# Designing a minibinder for a bacterial FAD-binding domain

The site on this bacterial FAD-binding FR-type domain-containing protein poses a mixed chemical problem. It presents a strand with available backbone hydrogen bonds, neighbouring side chains of opposite charge, glycine-rich loops and a few nonpolar groups. A 92-residue minibinder has to accommodate them all in one pose. The structures and binding outcomes described here come from computational prediction, not from measurement.

Target sequence: MFYKVLNIRNLSTSTYILRLERKDLSFKPGQCFNLGVKGSGINREYSIYSGVDDPYLEFLIKDVIGGSVSPALRKVNPGEEIDLHGPYGSFIINPDKIKNTLYTFIATGTGIAPFHSFVRAYPNLDYRIINGIRTIKEQYDYDDYDLTRLTTCITREETSESFKGRVTDYIQQNHIDSTHVYFLCGNQGMIQKSYDLLRIKGVSGDHIFTEAFF

Starting binder: GLLVLDVLVKPGFFDEISDEIEELVKKIKKIFEDDDDDDDDGKYKVKAKEVKDENGEYRFKIKVKSKYDGEAFDEVEKELAEFVELVKKRQQ

A model of the two together, with the target as the first chain:
């Protein structure tokens, strides 16, 4: 189906936010859509960045040098249409359980996208976020989160306000609450190692949900 | 991750390019199997098919799905994009 581009917001040379018209489209936070330039014949999966009540759809997209889909989507002008399919995926929160559940979200790269959607969609969510970034420029839309719930792990910079290291270093060196429900989204290396560390620290396997994103 | 190739084709086109489809599937498999892991059971799925839509138009579809979405998947995207160009050129 075809959806109009409303805006492209450049965050860095490598990353942008694509905003689309919403129409009457339904989705659950944590789901994905396949996106492609109209007529290109190719589309690729991206996680929803916007909240369920937002009047638009947003996607946080890494622009892959030499790629076909992400560079082409970045060049579409506002008012032009793109091809959209979905929603897909089961990386979702059960809204009926929010009142009685503590959540920890662990992200790297564009893997922060489903957690941005969760936080926007569920204002009463009791959450913590552990976000792994390389430099402070990757701290997208920082003010959209409750900053007392956000731990930032930075690998290529020294800051007094952040943990120096990877998310996996943080998990290894700090207390984690084994009663939380964990959602992991990002690169596969982070997901594999974080999963193993959480299991060692007593988190039940049925409390850990993963989605690999690059 | 999920990559989808989906193009309009003329009737009978699927049979006409069967060798090219076979070669593309072989390339995709090689990309995933040249990854550093010899244990790639259930690591990816590739499906290619011709579909007639409700308007009587034929579409050629390839779906590539993998639990992982990284450099291998970016390389597969490149192969699919080149194949789209081949399909469009052959039908001119």
């Amino acid at each position: 189906m075809f959806y109009k581009v409303l805006n492209i917001r450049n965050l860095s040379t490598s990353t942008y936010i694509l905003r689309l018209e919403r129409k009457d489209l339904s989705f659950k936070p944590g789901q994905c859509f396949n996106l492609g330039v109209k007529g290109s014949g190719i589309n690729r999966e991206y996680s929803i960045y916007s909240g369920v009540d937002d009047p638009y759809l947003e996607f946080l997209i890494k622009d892959v040098i030499g790629g076909s889909v992400s560079p082409a989507l970045r060049k579409v002008n506002p008012g032009e249409e793109i091809d959209l399919h979905g929603p897909y995926g089961s990386f979702i929160i059960n809204p009926d359980k929010i009142k009685n559940t503590l959540y920890t979200f662990i992200a790297t790269g564009t893997g922060i996208a489903p957690f941005h959607s969760f936080v926007r969609a569920y204002p009463n969510l009791d959450y913590r976020i552990i976000n792994g970034i390389r430099t402070i420029k990757e701290q997208y839309d920082y003010d959209d989160y409750d900053l007392t719930r956000l731990t930032t792990c930075i690998t290529r910079e020294e800051t007094s306000e952040s943990f120096k290291g990877r998310v996996t270093d943080y998990i290894q060196q700090n207390h984690i609450d084994s009663t939380h429900v964990y959602f992991l989204c990002g690169n596969q290396g982070m997901i594999q190692k974080s999963y193993d560390l959480l299991r060692i620290k007593g988190v039940s396997g049925d409390h850990i949900f993963t989605e690999a994103f690059f | 991750g999920l990559l989808v190739l989906d193009v309009l084709v003329k009737p009978g086109f699927f049979d006409e390019i069967s060798d090219e489809i076979e070669e593309l599937v072989k390339k995709i498999k090689k990309i995933f199997e040249d990854d550093d892991d010899d244990d790639d059971d259930g690591k990816y799925k590739v499906k290619a098919k011709e579909v007639k839509d409700e308007n009587g138009e034929y579409r050629f579809k390839i779906k590539v799905k993998s639990k992982y979405d990284g450099e291998a998947f970016d390389e597969v995207e490149k192969e699919l994009a080149e194949f789209v160009e081949l399909v469009k050129k052959r039908q001119q």

In the starting model, the binder's first strand pairs L2, V4 and D6 with target E45, N43 and G41, respectively. Binder D69, D74 and E77 form salt bridges with target R44, and binder Y68 rests on target Q188. Each mutant is built from and compared with the reference, the best design so far. All mutations are in the binder.

## V7A, E77K, V84Y

Q: What happens when V7A, E77K and V84Y enter the starting design?

A: They are expected to reduce affinity sharply, and no reliable pose emerges. E77, in the binder's second helix, pairs with target R44 and hydrogen-bonds to the backbone of target S68 and V69. Lysine would put a positive charge beside that arginine and cannot accept those bonds. This is a plausible cause, though V7 and V84, both grazing target G41, also change size.

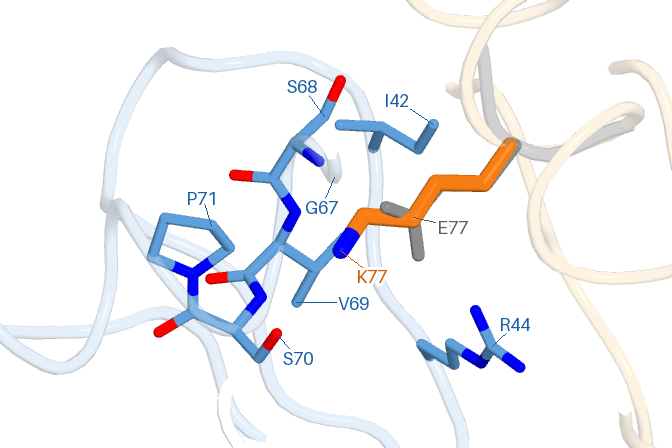
E77K overlaid on the earlier pose near target R44, S68 and V69, with the old side chain gray, the new one orange and target residues blue. In every panel, a dashed line is a polar contact in that particular model; some don't hold up in repeat predictions, and the text doesn't count them.

## L8P, L24F, K78A, R90K

Q: How does the binder respond to L8P, L24F, K78A and R90K?

A: The set is predicted to be strongly deleterious, leaving the placement uncertain. None of the original residues touches the target consistently, so contacts do not explain this. Proline may disrupt the first strand, or phenylalanine may crowd the first helix.

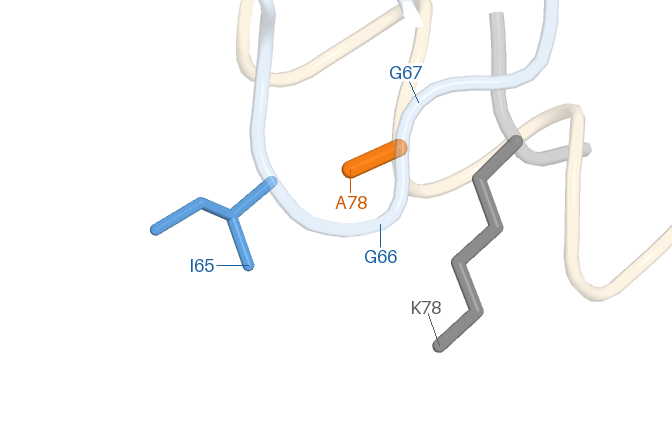
K78A beside target I65, G66 and G67.

## V4Y, V7W, G70Y, A81L

Q: What is the effect of V4Y, V7W, G70Y and A81L?

A: A large loss of affinity is expected, with no dependable pose. V4 pairs with the backbone of target N43, while V7, G70 and A81 lightly touch target G41, R44 and I42, respectively. Every replacement is bulkier, so crowding may keep the strands from meeting.

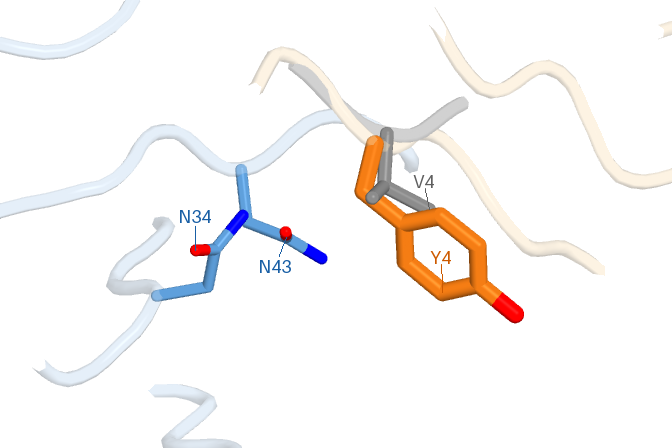
V4Y overlaid on the earlier pose beside target N34 and N43.

## D6H, Y68N, D69L

Q: How do D6H, Y68N and D69L fare?

A: This mutant is predicted to be highly deleterious, and its binding geometry is unresolved. Leucine cannot keep the salt bridge from binder D69 to target R44, and asparagine offers target Q188 less surface than a tyrosine ring. D6H also alters a strand-pairing position, so the causes cannot be separated.

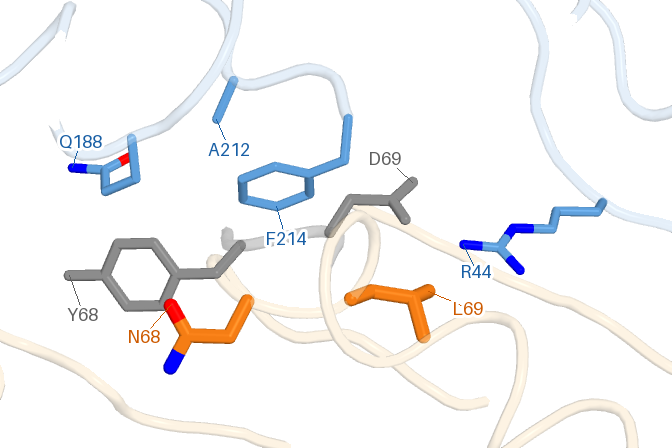
D69L and Y68N overlaid on the earlier pose near target R44, Q188, A212 and F214.

## L2R, K43R, E54K, V76A

Q: What do L2R, K43R, E54K and V76A do together?

A: They are expected to enhance affinity, and this mutant becomes the reference. Like leucine, R2 pairs with the backbone of target E45 and lies against target N34 and E45, but it also reaches target Y88. Its length and positive charge plausibly suit this aromatic and acidic corner. The other three positions make no lasting contact but may still contribute. Meanwhile, binder V84 replaces L80 in packing against target I42.

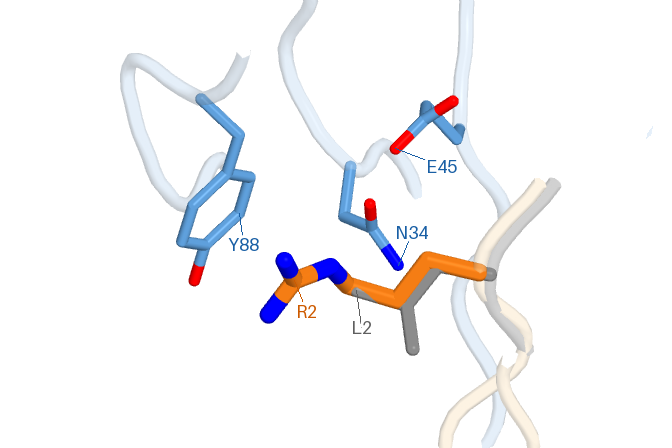
L2R among target N34, E45 and Y88.

## D69E, K88L

Q: Where do D69E and K88L leave the design?

A: The pair is predicted to be deleterious and is not kept. The longer E69 retains the salt bridge to target R44 and adds packing on target F213, while L88 loses lysine's faint contact with target G39. These small shifts do not clearly explain the decline, although leucine may be poorly suited to an exposed helix position.

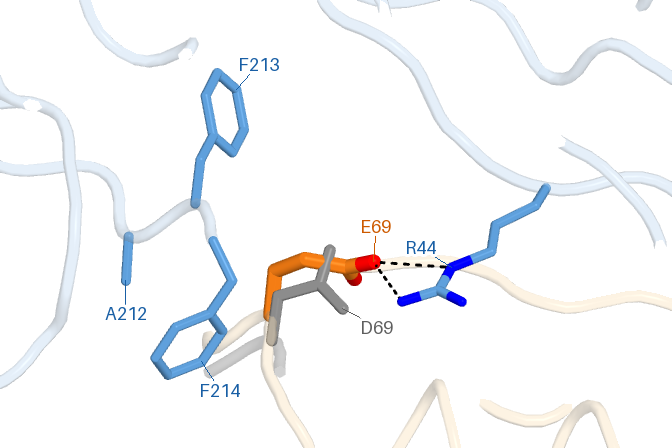
D69E near target R44, A212, F213 and F214.

## R2L, Y68L, E77H, L80Y

Q: What follows from R2L, Y68L, E77H and L80Y?

A: Expected affinity falls steeply, and no convincing complex forms. R2L restores a residue that docked in the starting design, so it is unlikely to be the whole cause. E77H removes a charge partner of target R44, Y68L takes the ring off target Q188, and L80Y adds bulk near target I42.

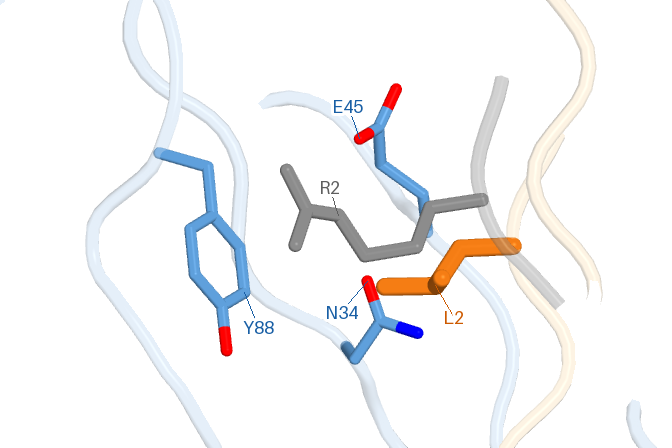
R2L overlaid on the earlier pose among target N34, E45 and Y88.

## R2H, D74K, K78N

Q: How does the mutant carrying R2H, D74K and K78N compare?

A: It is predicted to be severely deleterious and has no trustworthy pose. D74K turns a salt-bridge partner of target R44 into a like charge, making repulsion a reasonable suspect. Histidine at binder position 2 also lacks arginine's reach toward target Y88, and K78N shortens a side chain that skims target G66.

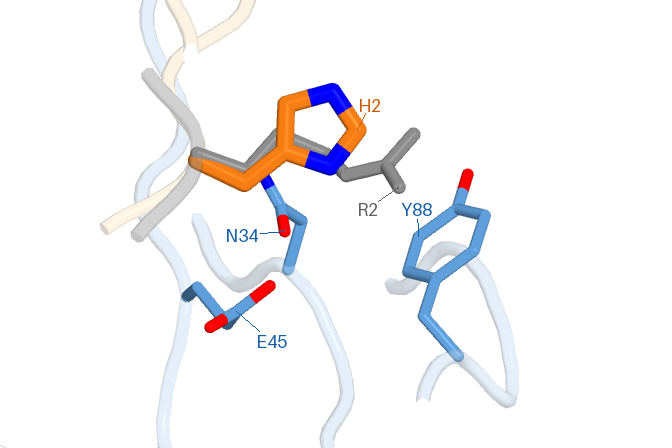
R2H overlaid on the earlier pose near target N34, E45 and Y88.

## D6I, Y68W

Q: What comes of pairing D6I with Y68W?

A: The two are expected to reduce affinity greatly. Yet I6 keeps the backbone bond to target G41, and W68 covers target I191 as well as Q188. Binder L5 also gains packing on target G41, and binder E77 a hydrogen bond to target S68. The contacts do not account for the loss, a reminder that touching more of the target need not improve a design.

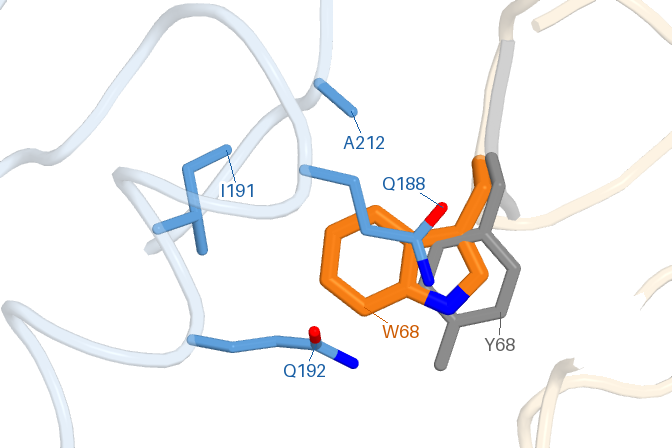
Y68W beside target Q188, I191, Q192 and A212.

## L5Q, D6N, A81L

Q: How are L5Q, D6N and A81L received?

A: The prediction is strongly deleterious, with no settled pose. L5Q makes a nonpolar strand residue near target G41 polar, and D6N removes the charge next door. A81L, present in an earlier mutant that also lacked a pose, adds bulk near target I42 and S68. Space there may be tight, but leucine is never tested alone.

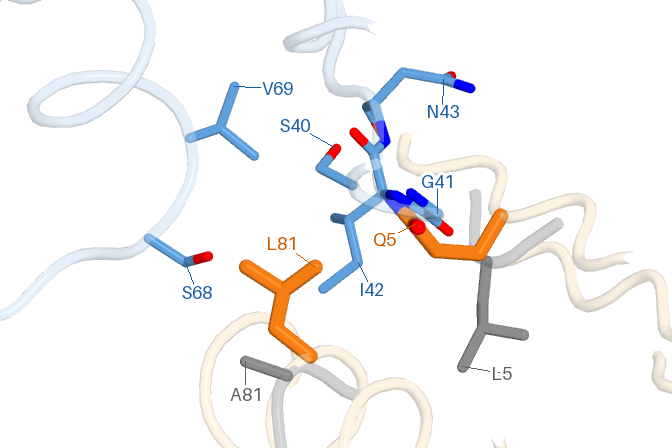
A81L and L5Q overlaid on the earlier pose near target G41, I42, S68 and V69.

## R2Q, K67V

Q: What difference do R2Q and K67V make?

A: They are expected to reduce affinity. Q2 keeps the strand pairing and hydrogen-bonds to target N34, but gives up target Y88 and carries no charge to complement target E45. V67, like the lysine it replaces, only brushes target A212. The result fits a preference for arginine at position 2 without proving it.

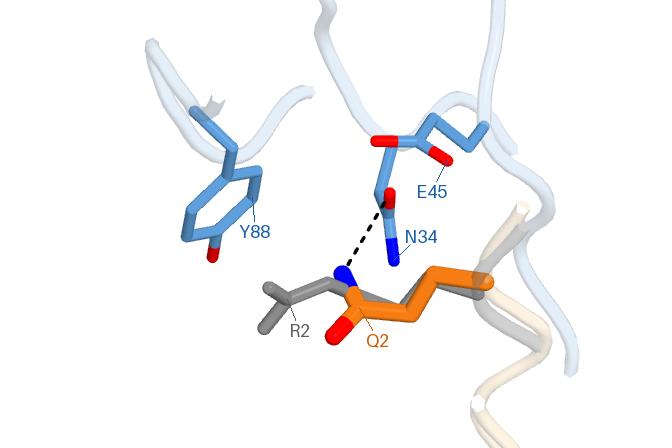
R2Q among target N34, E45 and Y88.

## R2L, V4T, D6S, A81G

Q: What is the result of R2L, V4T, D6S and A81G?

A: Together they are predicted to be deleterious. The strand pairing survives, T4 adds a hydrogen bond to target N34, and binder D74 gains a salt bridge to target K62. However, L2 loses arginine's packing on target Y88 and its bond to N34. That loss, or glycine loosening the second helix, may outweigh the gains.

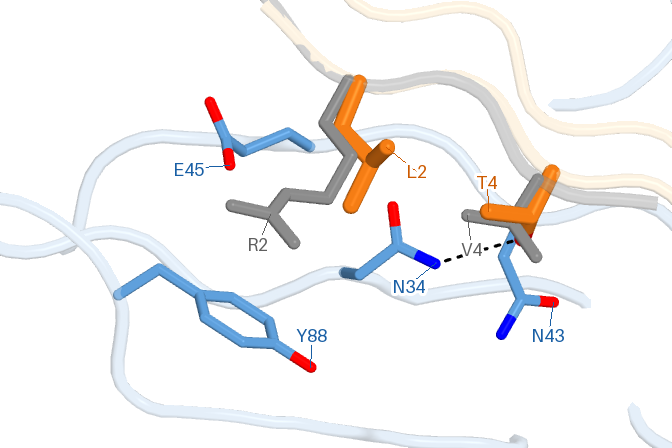
R2L and V4T near target N34, N43, E45 and Y88.

## K65R, F73M

Q: How does the design change with K65R and F73M?

A: Affinity is expected to be enhanced, and both mutations pass into the reference. F73, in the second helix, only grazes target R44, whereas M73 packs against it, perhaps because a flexible side chain fits better than a rigid ring. Position 65, in the third strand, has no regular contact before or after. Binder L3 and V7 gain packing on target I42 and G41, respectively, while V84 loses its packing on I42.

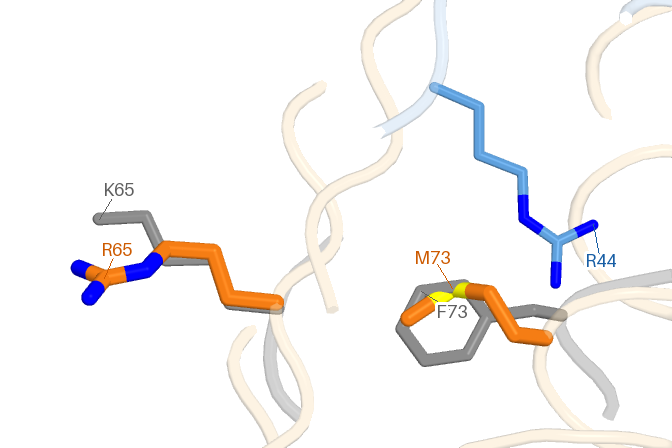
F73M and K65R, shown with target R44.

## D36K, K45E, D69E

Q: What do D36K, K45E and D69E bring?

A: They are predicted to be beneficial, giving a new reference. Binder D69 has only glancing contacts by this stage, and the longer E69 restores the salt bridge to target R44, despite lying near the like-charged target E45. Binder K67 and Y68 gain packing on target A212 and I191, respectively, while M73 loses its packing on R44. Binder positions 36 and 45 stay clear of the target. Since D69E also appears in a mutant that declined, its value may depend on the accompanying changes.

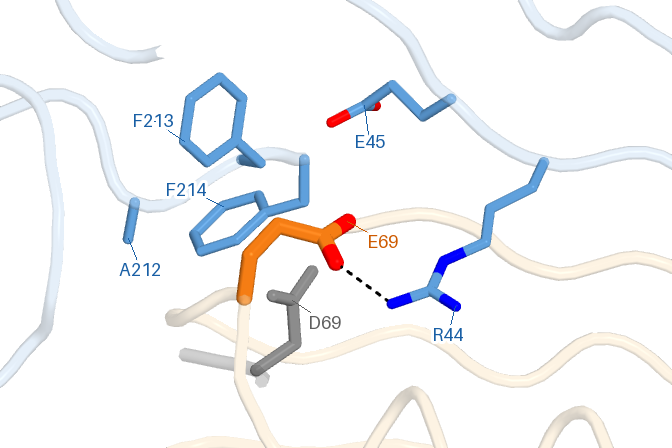
D69E near target R44, E45, A212, F213 and F214.

## K29E, I31L, Y68N

Q: How do K29E, I31L and Y68N affect the design?

A: Reduced affinity is expected, so the reference stands. Binder Y68 lies against target Q188 and I191, whereas the smaller N68 scarcely reaches Q188. This lost packing is the likeliest explanation, even though binder M73 regains its packing on target R44. The two first-helix mutations make no direct contact but could affect the fold.

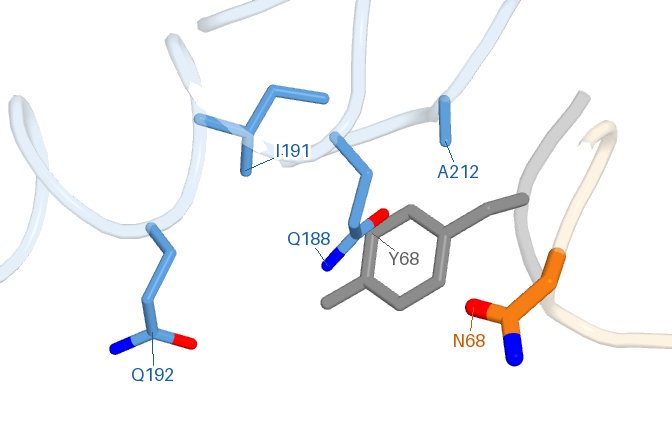
Y68N beside target Q188, I191, Q192 and A212.

## What this target wants

The best design carries L2R, D36K, K43R, K45E, E54K, K65R, D69E, F73M and V76A. It is expected to enhance affinity greatly over the start, and its interface is modelled with confidence.

Final binder: GRLVLDVLVKPGFFDEISDEIEELVKKIKKIFEDDKDDDDDGRYEVKAKEVKDKNGEYRFKIKVRSKYEGEAMDEAEKELAEFVELVKKRQQ

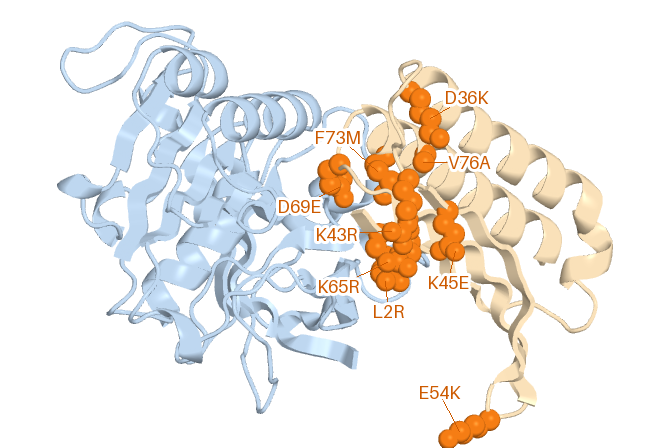
The final complex, with the target pale blue, the binder pale orange and side chains that differ from the start as orange spheres.

The predictions favor a binder strand whose positions 2, 4 and 6 pair with target E45, N43 and G41. They favor arginine at position 2, reaching target Y88, and nonpolar L3 against target I42 and R44. Acidic side chains at binder positions 69, 74 and 77 surround target R44, with E77 also bonding to the backbone of target S68 and V69.

Tyrosine is the preferred residue at binder position 68, covering target Q188 and I191. In the final model, binder D40 also hydrogen-bonds to Q188, while binder R65 and K67 meet target F214 and A212, respectively.

The predictions disfavor mutants that remove or reverse the acidic charges around target R44, add bulk at binder positions 4, 7 or 81, or replace binder D6 or Y68. Because every mutant combines several changes, these patterns are firmer than the verdict on any single residue.